The target is a type II toxin-antitoxin system VapC family toxin from Streptomyces.

Target sequence: MHGIVLADTCAIIAAYDETHPQGDACMKVLDDAGLVVISPLVLNEVDYMARKEFNYDASLEILDEIRENAAAGRYEIATVTPEILAGASRIRHQYEGLKLDLSDSVTMALAARYDTAAVLTIDYRDFRSVVPLSEHEAFLLLPEDL

Starting binder: MTLEELLERALGDSEVLRAFRRYYAESGGEDMAAVLRRFMIENWDKLTFEERKKIRSALIKARR

Predicted starting complex, target first:
Amino acid sequence: MHGIVLADTCAIIAAYDETHPQGDACMKVLDDAGLVVISPLVLNEVDYMARKEFNYDASLEILDEIRENAAAGRYEIATVTPEILAGASRIRHQYEGLKLDLSDSVTMALAARYDTAAVLTIDYRDFRSVVPLSEHEAFLLLPEDL
Amino acid sequence: MTLEELLERALGDSEVLRAFRRYYAESGGEDMAAVLRRFMIENWDKLTFEERKKIRSALIKARR
């Protein structure tokens, strides 16, 4: 697996949770992707959730690792422009019944910006229901779709 | 436990641990966690998933 993958919060947290049954599978996607794209909204949620699910010191280590992987070119922290927000808004309005949060909708819009359908997530429902803004027919939801 | 002790428990007497110790000795007293993260990234393709997992686990546990 050497493509561009958008990482969702739940999967990053699972990757660092030694007790999670999908944790190793999520970490392998992070390790093996050609580029992992992380929205700054996801980064903020990872910080919040790591403090809550693990502890403060774990959140510091996880964020240090993300930063160092980004500096090395394995990860990219995406820029969220007004154009990305407009794409996210279109998705949220088109799928009002899903009540998509901003973080998920920005990740969906970023996937189109990076011309990829690949999303690392373990919370599949919303991503299964949304048609990508790109020419792709559906999101590829890793690690499940592997 | 110190980070070094956690690594010794996880990696044993392995070529990875010996390589890290040589790498760390050359760093001139920099924080061991920072050096270990850099070591893992610079040697990414030489490390197995399991070795990377052990290193990440030690880093998390050492912060505690």

Every structure and every effect on binding described here comes from computation, not from experiment.

## I60L

Binder Ile60, in helix 4, rests against target Glu61. Does I60L weaken binding? No, it is predicted to strengthen it. Leu60 reaches target Tyr16, Ala58 and Ile62 as well as Glu61, so moving the branch away from the backbone probably fits this largely nonpolar patch better. At the binder's tail, Arg64 gains contacts as Arg63 loses them. This variant becomes the template, the design on which further swaps are made.

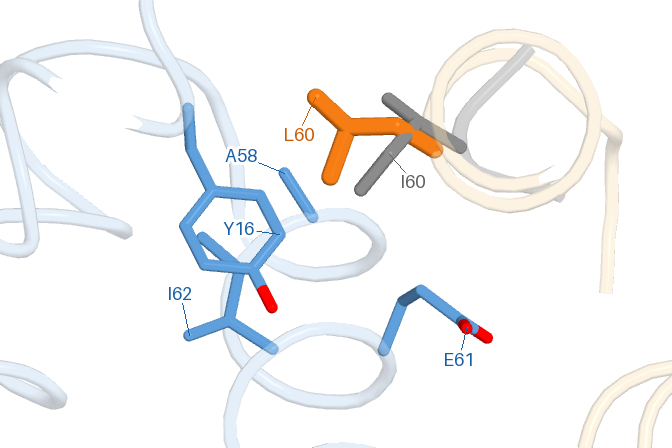
I60L beside target Tyr16, Ala58, Glu61 and Ile62, with the old side chain gray, the new one orange and target residues blue. In every panel, a dashed line is a polar contact in that particular model; the text counts only contacts that most of the models share.

## K53G/L59F

In binder helix 4, Lys53 forms a salt bridge with target Asp24, and Leu59 leans on target Glu61. True or false: K53G/L59F makes a weaker binder? True, much weaker in the prediction. Gly53 keeps no lasting contact, and Phe59 only grazes Glu61. The lost charge pair, glycine's helix-loosening flexibility or the bulky ring could each be responsible.

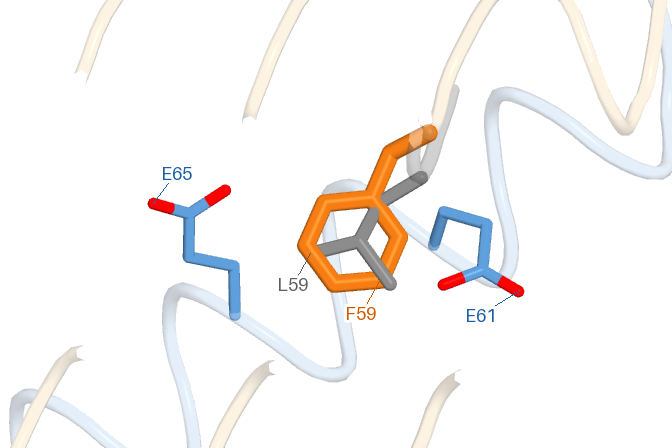
L59F with target Glu61 and Glu65.

## I41V/W44L

In binder helix 3, Ile41 touches target Glu68 and Asn69, while Trp44 lies against target Asp31 and Arg74. Any binding penalty from I41V/W44L? None is predicted, and no bonus either. Both smaller side chains keep the same partners, suggesting that their full bulk is not essential. The template stays as it is.

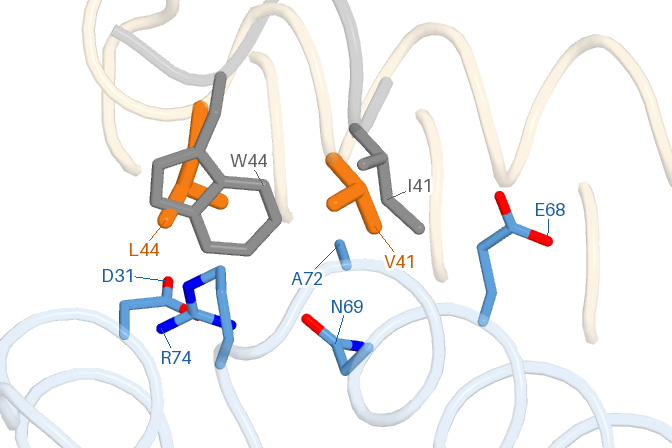
I41V/W44L with target Asp31, Glu68, Asn69, Ala72 and Arg74.

## R56Q

Binder Arg56, in helix 4, lies along target Met27 and pairs with target Asp31. Does R56Q make this a weaker binder? Yes, far weaker, by computation. Gln56 touches target Tyr16 and Met27, but a neutral amide cannot form the salt bridge, which probably explains the loss.

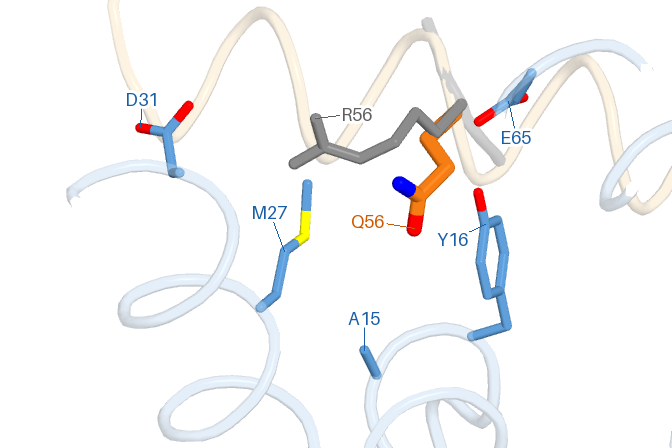
R56Q with target Tyr16, Met27 and Asp31.

## R56M

How should binding change if the same Arg56, with its hold on target Met27 and Asp31, undergoes R56M? It is likely to be severely impaired. The binder cannot be placed on the target with confidence. Methionine is long and flexible but uncharged, again pointing to a need for arginine's positive tip.

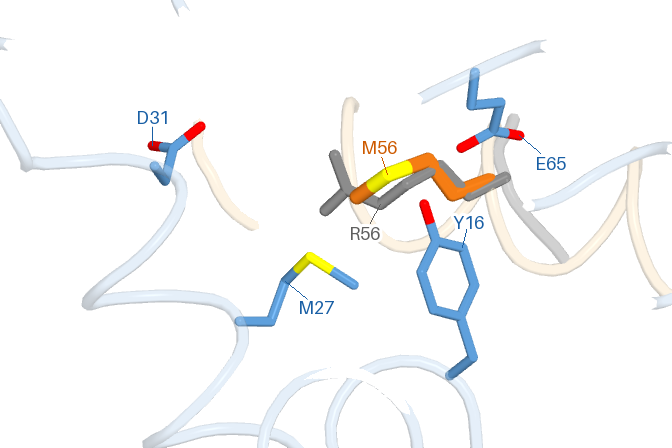
R56M with target Tyr16, Met27, Asp31 and Glu65.

## K61E

Binder Lys61, in helix 4, makes a salt bridge with Glu18 in a target loop. Does K61E favor binding or disfavor it? It disfavors it, in the model. The binder's new glutamate finds no stable partner, presumably because attraction to Glu18 has turned into repulsion.

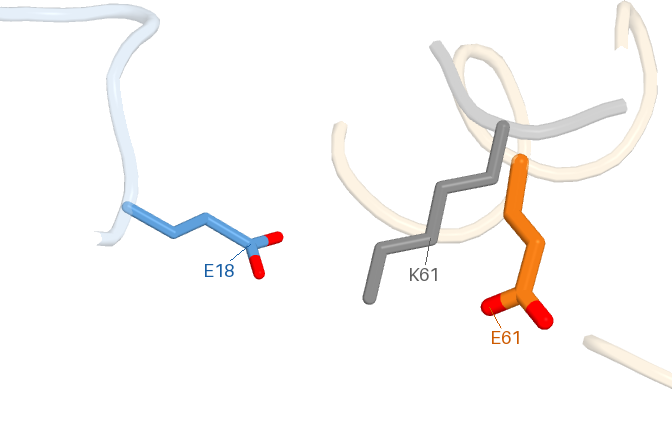
K61E with target Glu18.

## L59Y/L60K

Binder Leu59 touches target Glu61, and binder Leu60 sits among target Tyr16, Ala58, Glu61 and Ile62. Does L59Y/L60K weaken binding? Yes, the predicted loss is large. Tyr59 hydrogen-bonds to target Glu61 and Lys60 to the backbone of Tyr16, but leucine's snug fit at 60 is gone, and binder Arg37 loses two salt bridges. New hydrogen bonds apparently fail to compensate, though neither swap can be singled out.

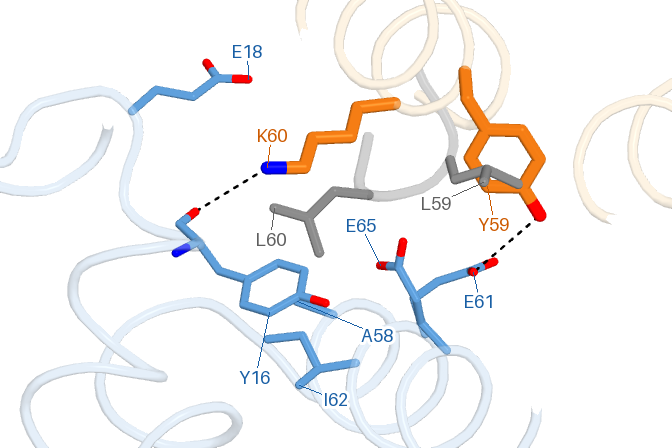
L59Y/L60K with target Tyr16, Ala58, Glu61 and Ile62.

## R38Y/R56Q

Binder Arg38, in helix 3, just brushes target Glu68, while Arg56 engages target Met27 and Asp31. True or false: R38Y/R56Q weakens binding? True, and the computed drop is steep. No reliable bound arrangement emerges. R56Q alone is already very costly, so Tyr38 offers no rescue, but its own effect is unclear.

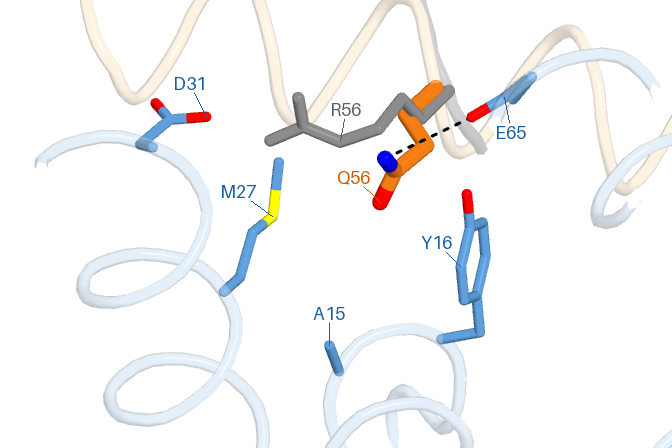
R56Q with target Tyr16, Met27 and Asp31.

## R37Y

Binder Arg37, in helix 3, forms salt bridges with target Glu61, Asp64 and Glu68 and touches Glu65, with target Arg67 close by. Any penalty from R37Y? Yes, a heavy one is expected. Tyr37 hydrogen-bonds to Glu61 and still touches Glu65 and Glu68, but a neutral ring probably cannot replace a positive charge among so many acids.

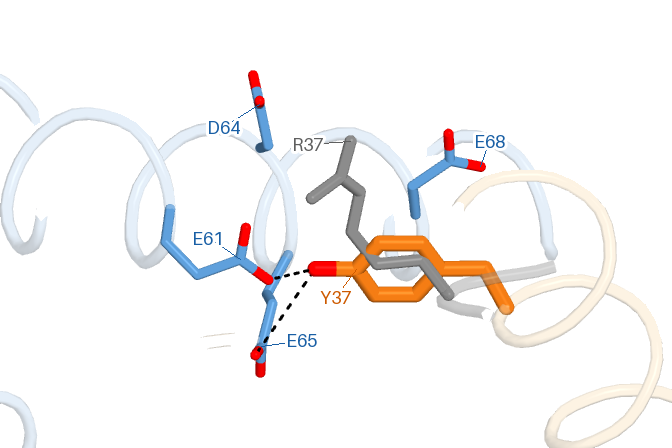
R37Y with target Glu61, Asp64, Glu65 and Glu68.

## I41L/R63P

Binder Ile41 meets target Glu68 and Asn69, while Arg63, in the binder's tail, has no lasting contact in the template. Does I41L/R63P make a weaker binder? No, a stronger one is predicted. Leu41 keeps both partners and adds target Ala72, while Pro63 grazes target Asp57. Extra nonpolar contact or a stiffer tail could explain the gain, and the two are not tested separately. Both swaps enter the template.

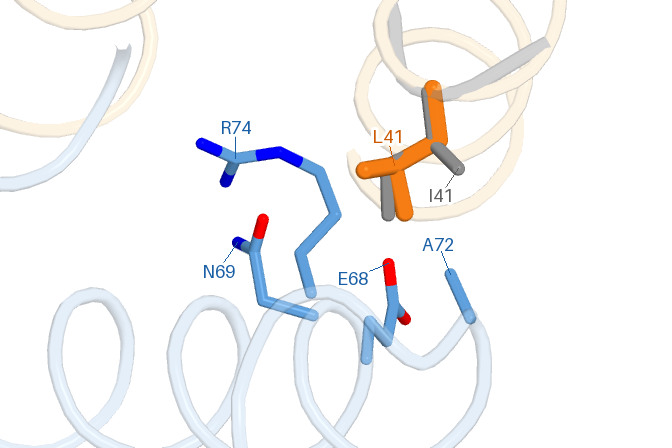
I41L with target Glu68, Asn69, Ala72 and Arg74.

## R37K/F49K

Binder Arg37 pairs with target Glu61, Asp64 and Glu68, and Phe49, in binder helix 4, covers target Asp24, Met27, Lys28 and Asp31. What should we expect of R37K/F49K? Binding is likely to be greatly impaired. The model finds no convincing placement for the binder. Lysine keeps the charge at 37 but lacks arginine's broad hydrogen-bonding tip, and at 49 it replaces a ring with a charge that may repel Lys28. Either could be the cause.

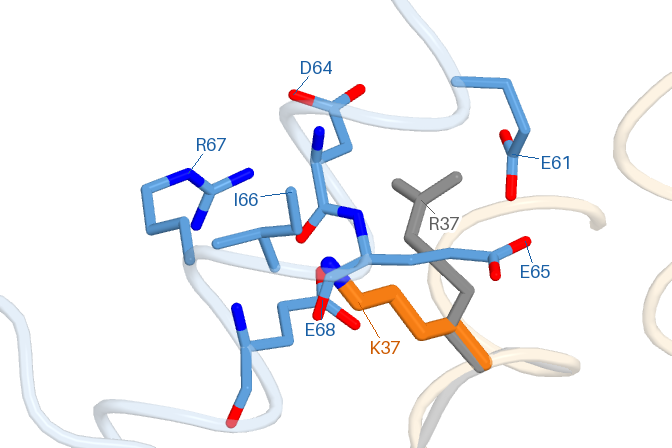
R37K laid onto the earlier design's pose, with target Glu61, Asp64, Glu65, Arg67 and Glu68.

## L60D

Binder Leu60 nestles against target Tyr16, Ala58, Glu61 and Ile62. Does L60D favor binding or disfavor it? The prediction strongly disfavors it. No dependable complex results. Aspartate would bring a negative charge to a largely nonpolar patch beside target Glu61, plausibly losing packing and adding repulsion at once.

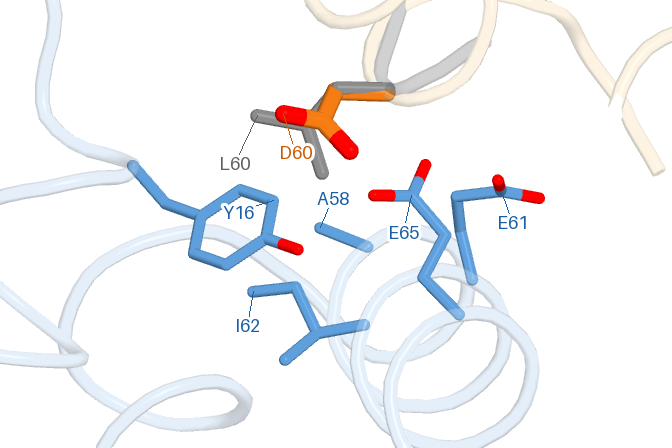
L60D laid onto the earlier design's pose, with target Tyr16, Ala58, Glu61 and Ile62.

## L59Y

Binder Leu59 rests on target Glu61. Does L59Y, on its own, weaken binding? Yes, it is predicted to. Tyr59 contacts and hydrogen-bonds to target Glu65 instead, while binder Arg37 loses some contact with target Asp64. All the variants with a ring at 59 fare worse, hinting that bulk here disturbs the neighboring fit.

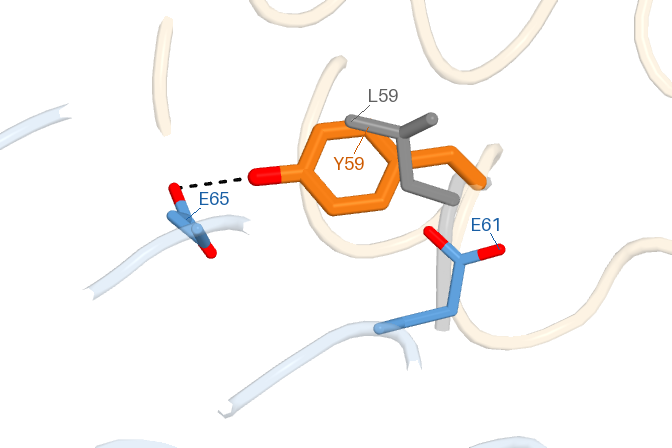
L59Y with target Glu61 and Glu65.

## R37Y/F49Y

Binder Arg37 bridges target Glu61, Asp64 and Glu68, while Phe49 spans target Asp24, Met27, Lys28 and Asp31. True or false: R37Y/F49Y makes a weaker binder? True, far weaker as modelled. Tyr49 keeps most of its partners and hydrogen-bonds to Asp24, but Tyr37 again gives up the salt bridges. R37Y could account for the loss by itself, leaving F49Y unresolved.

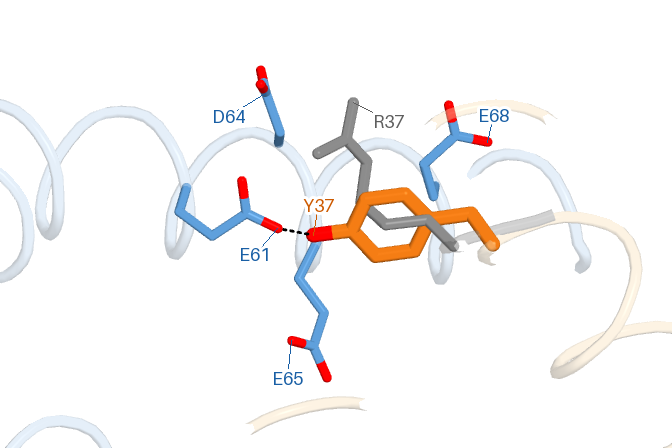
R37Y with target Glu61, Asp64, Glu65 and Glu68.

## R38H

Binder Arg38 makes only glancing contact with target Glu68. Any penalty from R38H? None is computed, nor any benefit. His38 touches Glu68 just as lightly, so this position seems peripheral, unlike its neighbor Arg37. The template keeps arginine.

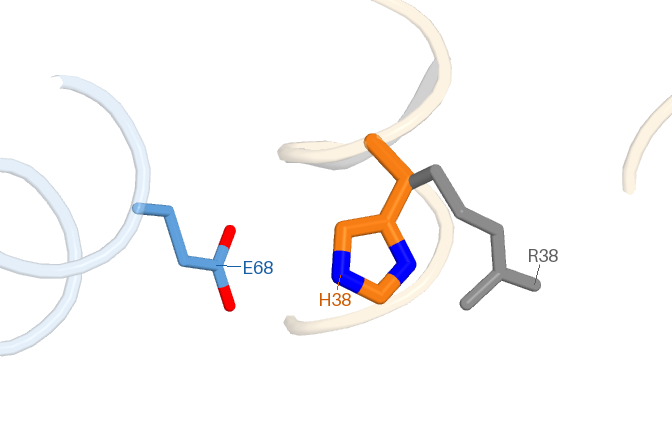
R38H with target Glu68.

## R37P

Binder Arg37 sits amid target Glu61, Asp64, Glu65 and Glu68. Does R37P make a weaker binder? Yes, weaker in the prediction. Pro37 touches only Glu68, and binder Leu60 loses touch with target Tyr16. The missing salt bridges are again the likely cause, but the contacts do not explain why proline costs less than tyrosine.

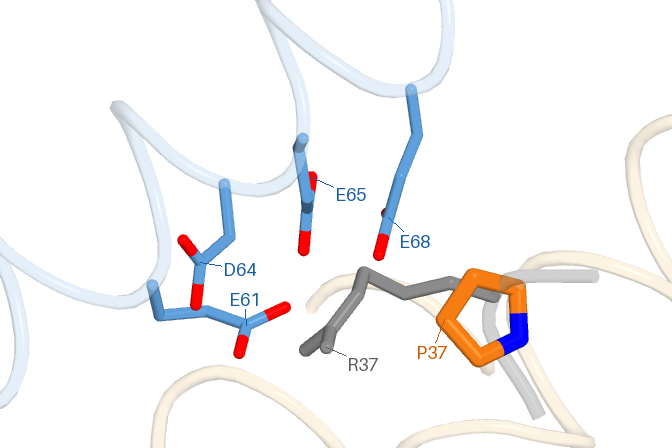
R37P with target Glu61, Asp64, Glu65 and Glu68.

## R64K

Arg64, at the binder's C-terminus, touches target Asp57 and Leu60 and pairs with target Glu61 and Asp64. How should R64K compare with the template? Binding is likely to be about the same. Lys64 keeps the Asp57 contact and the Glu61 salt bridge, so either positive side chain may suffice here. The swap is not carried forward.

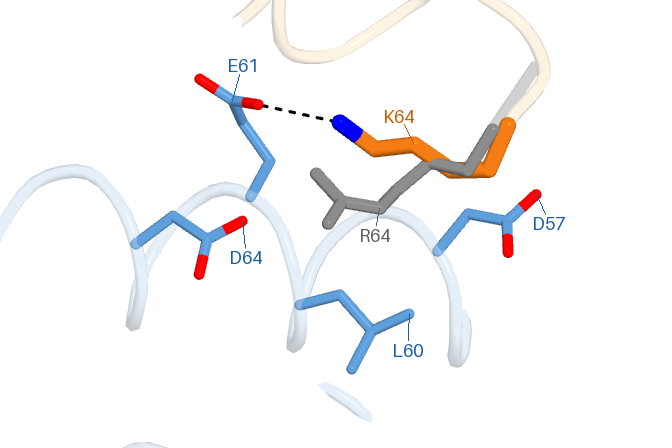
R64K with target Asp57, Leu60, Glu61 and Asp64.

## What does this target want?

The best design carries I41L/I60L/R63P and is predicted to bind far better than the starting one, with a confidently modelled interface.

Final binder: MTLEELLERALGDSEVLRAFRRYYAESGGEDMAAVLRRFMLENWDKLTFEERKKIRSALLKAPR

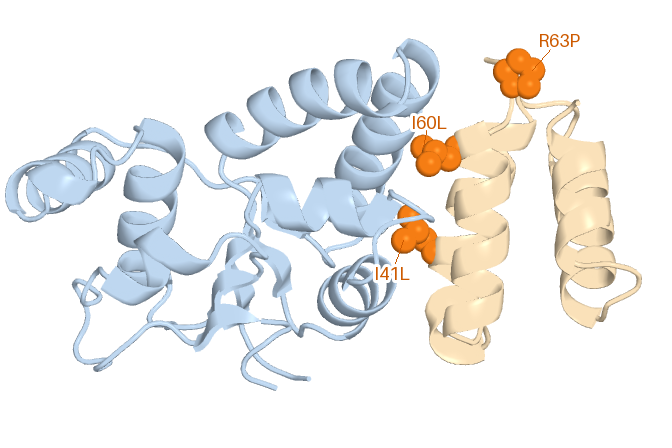
The final complex, with the target pale blue, the binder pale orange and side chains that differ from the start as orange spheres.

The predictions favor positive side chains facing this target's acids: binder Arg37 at target Glu61, Asp64 and Glu68, binder Arg56 at target Asp31, and binder Lys61 at target Glu18. Binder Arg52 and Lys53 also form salt bridges, though neither is tested alone.

Alongside the charges, the predictions favor leucine at binder position 60, against target Tyr16, Ala58 and Ile62, and leucine over a ring at 59. Binder Leu41 and Pro63 help as a pair, and Phe49 seems worth keeping over target Met27, although it is only changed together with Arg37. Binder positions 38, 44 and 64 tolerate the swaps tried.

The changes to avoid, by these predictions, are removing the binder's charge at 37 or 56, reversing it at 61, placing a charge at 60, and trading salt bridges or close packing for an extra hydrogen bond.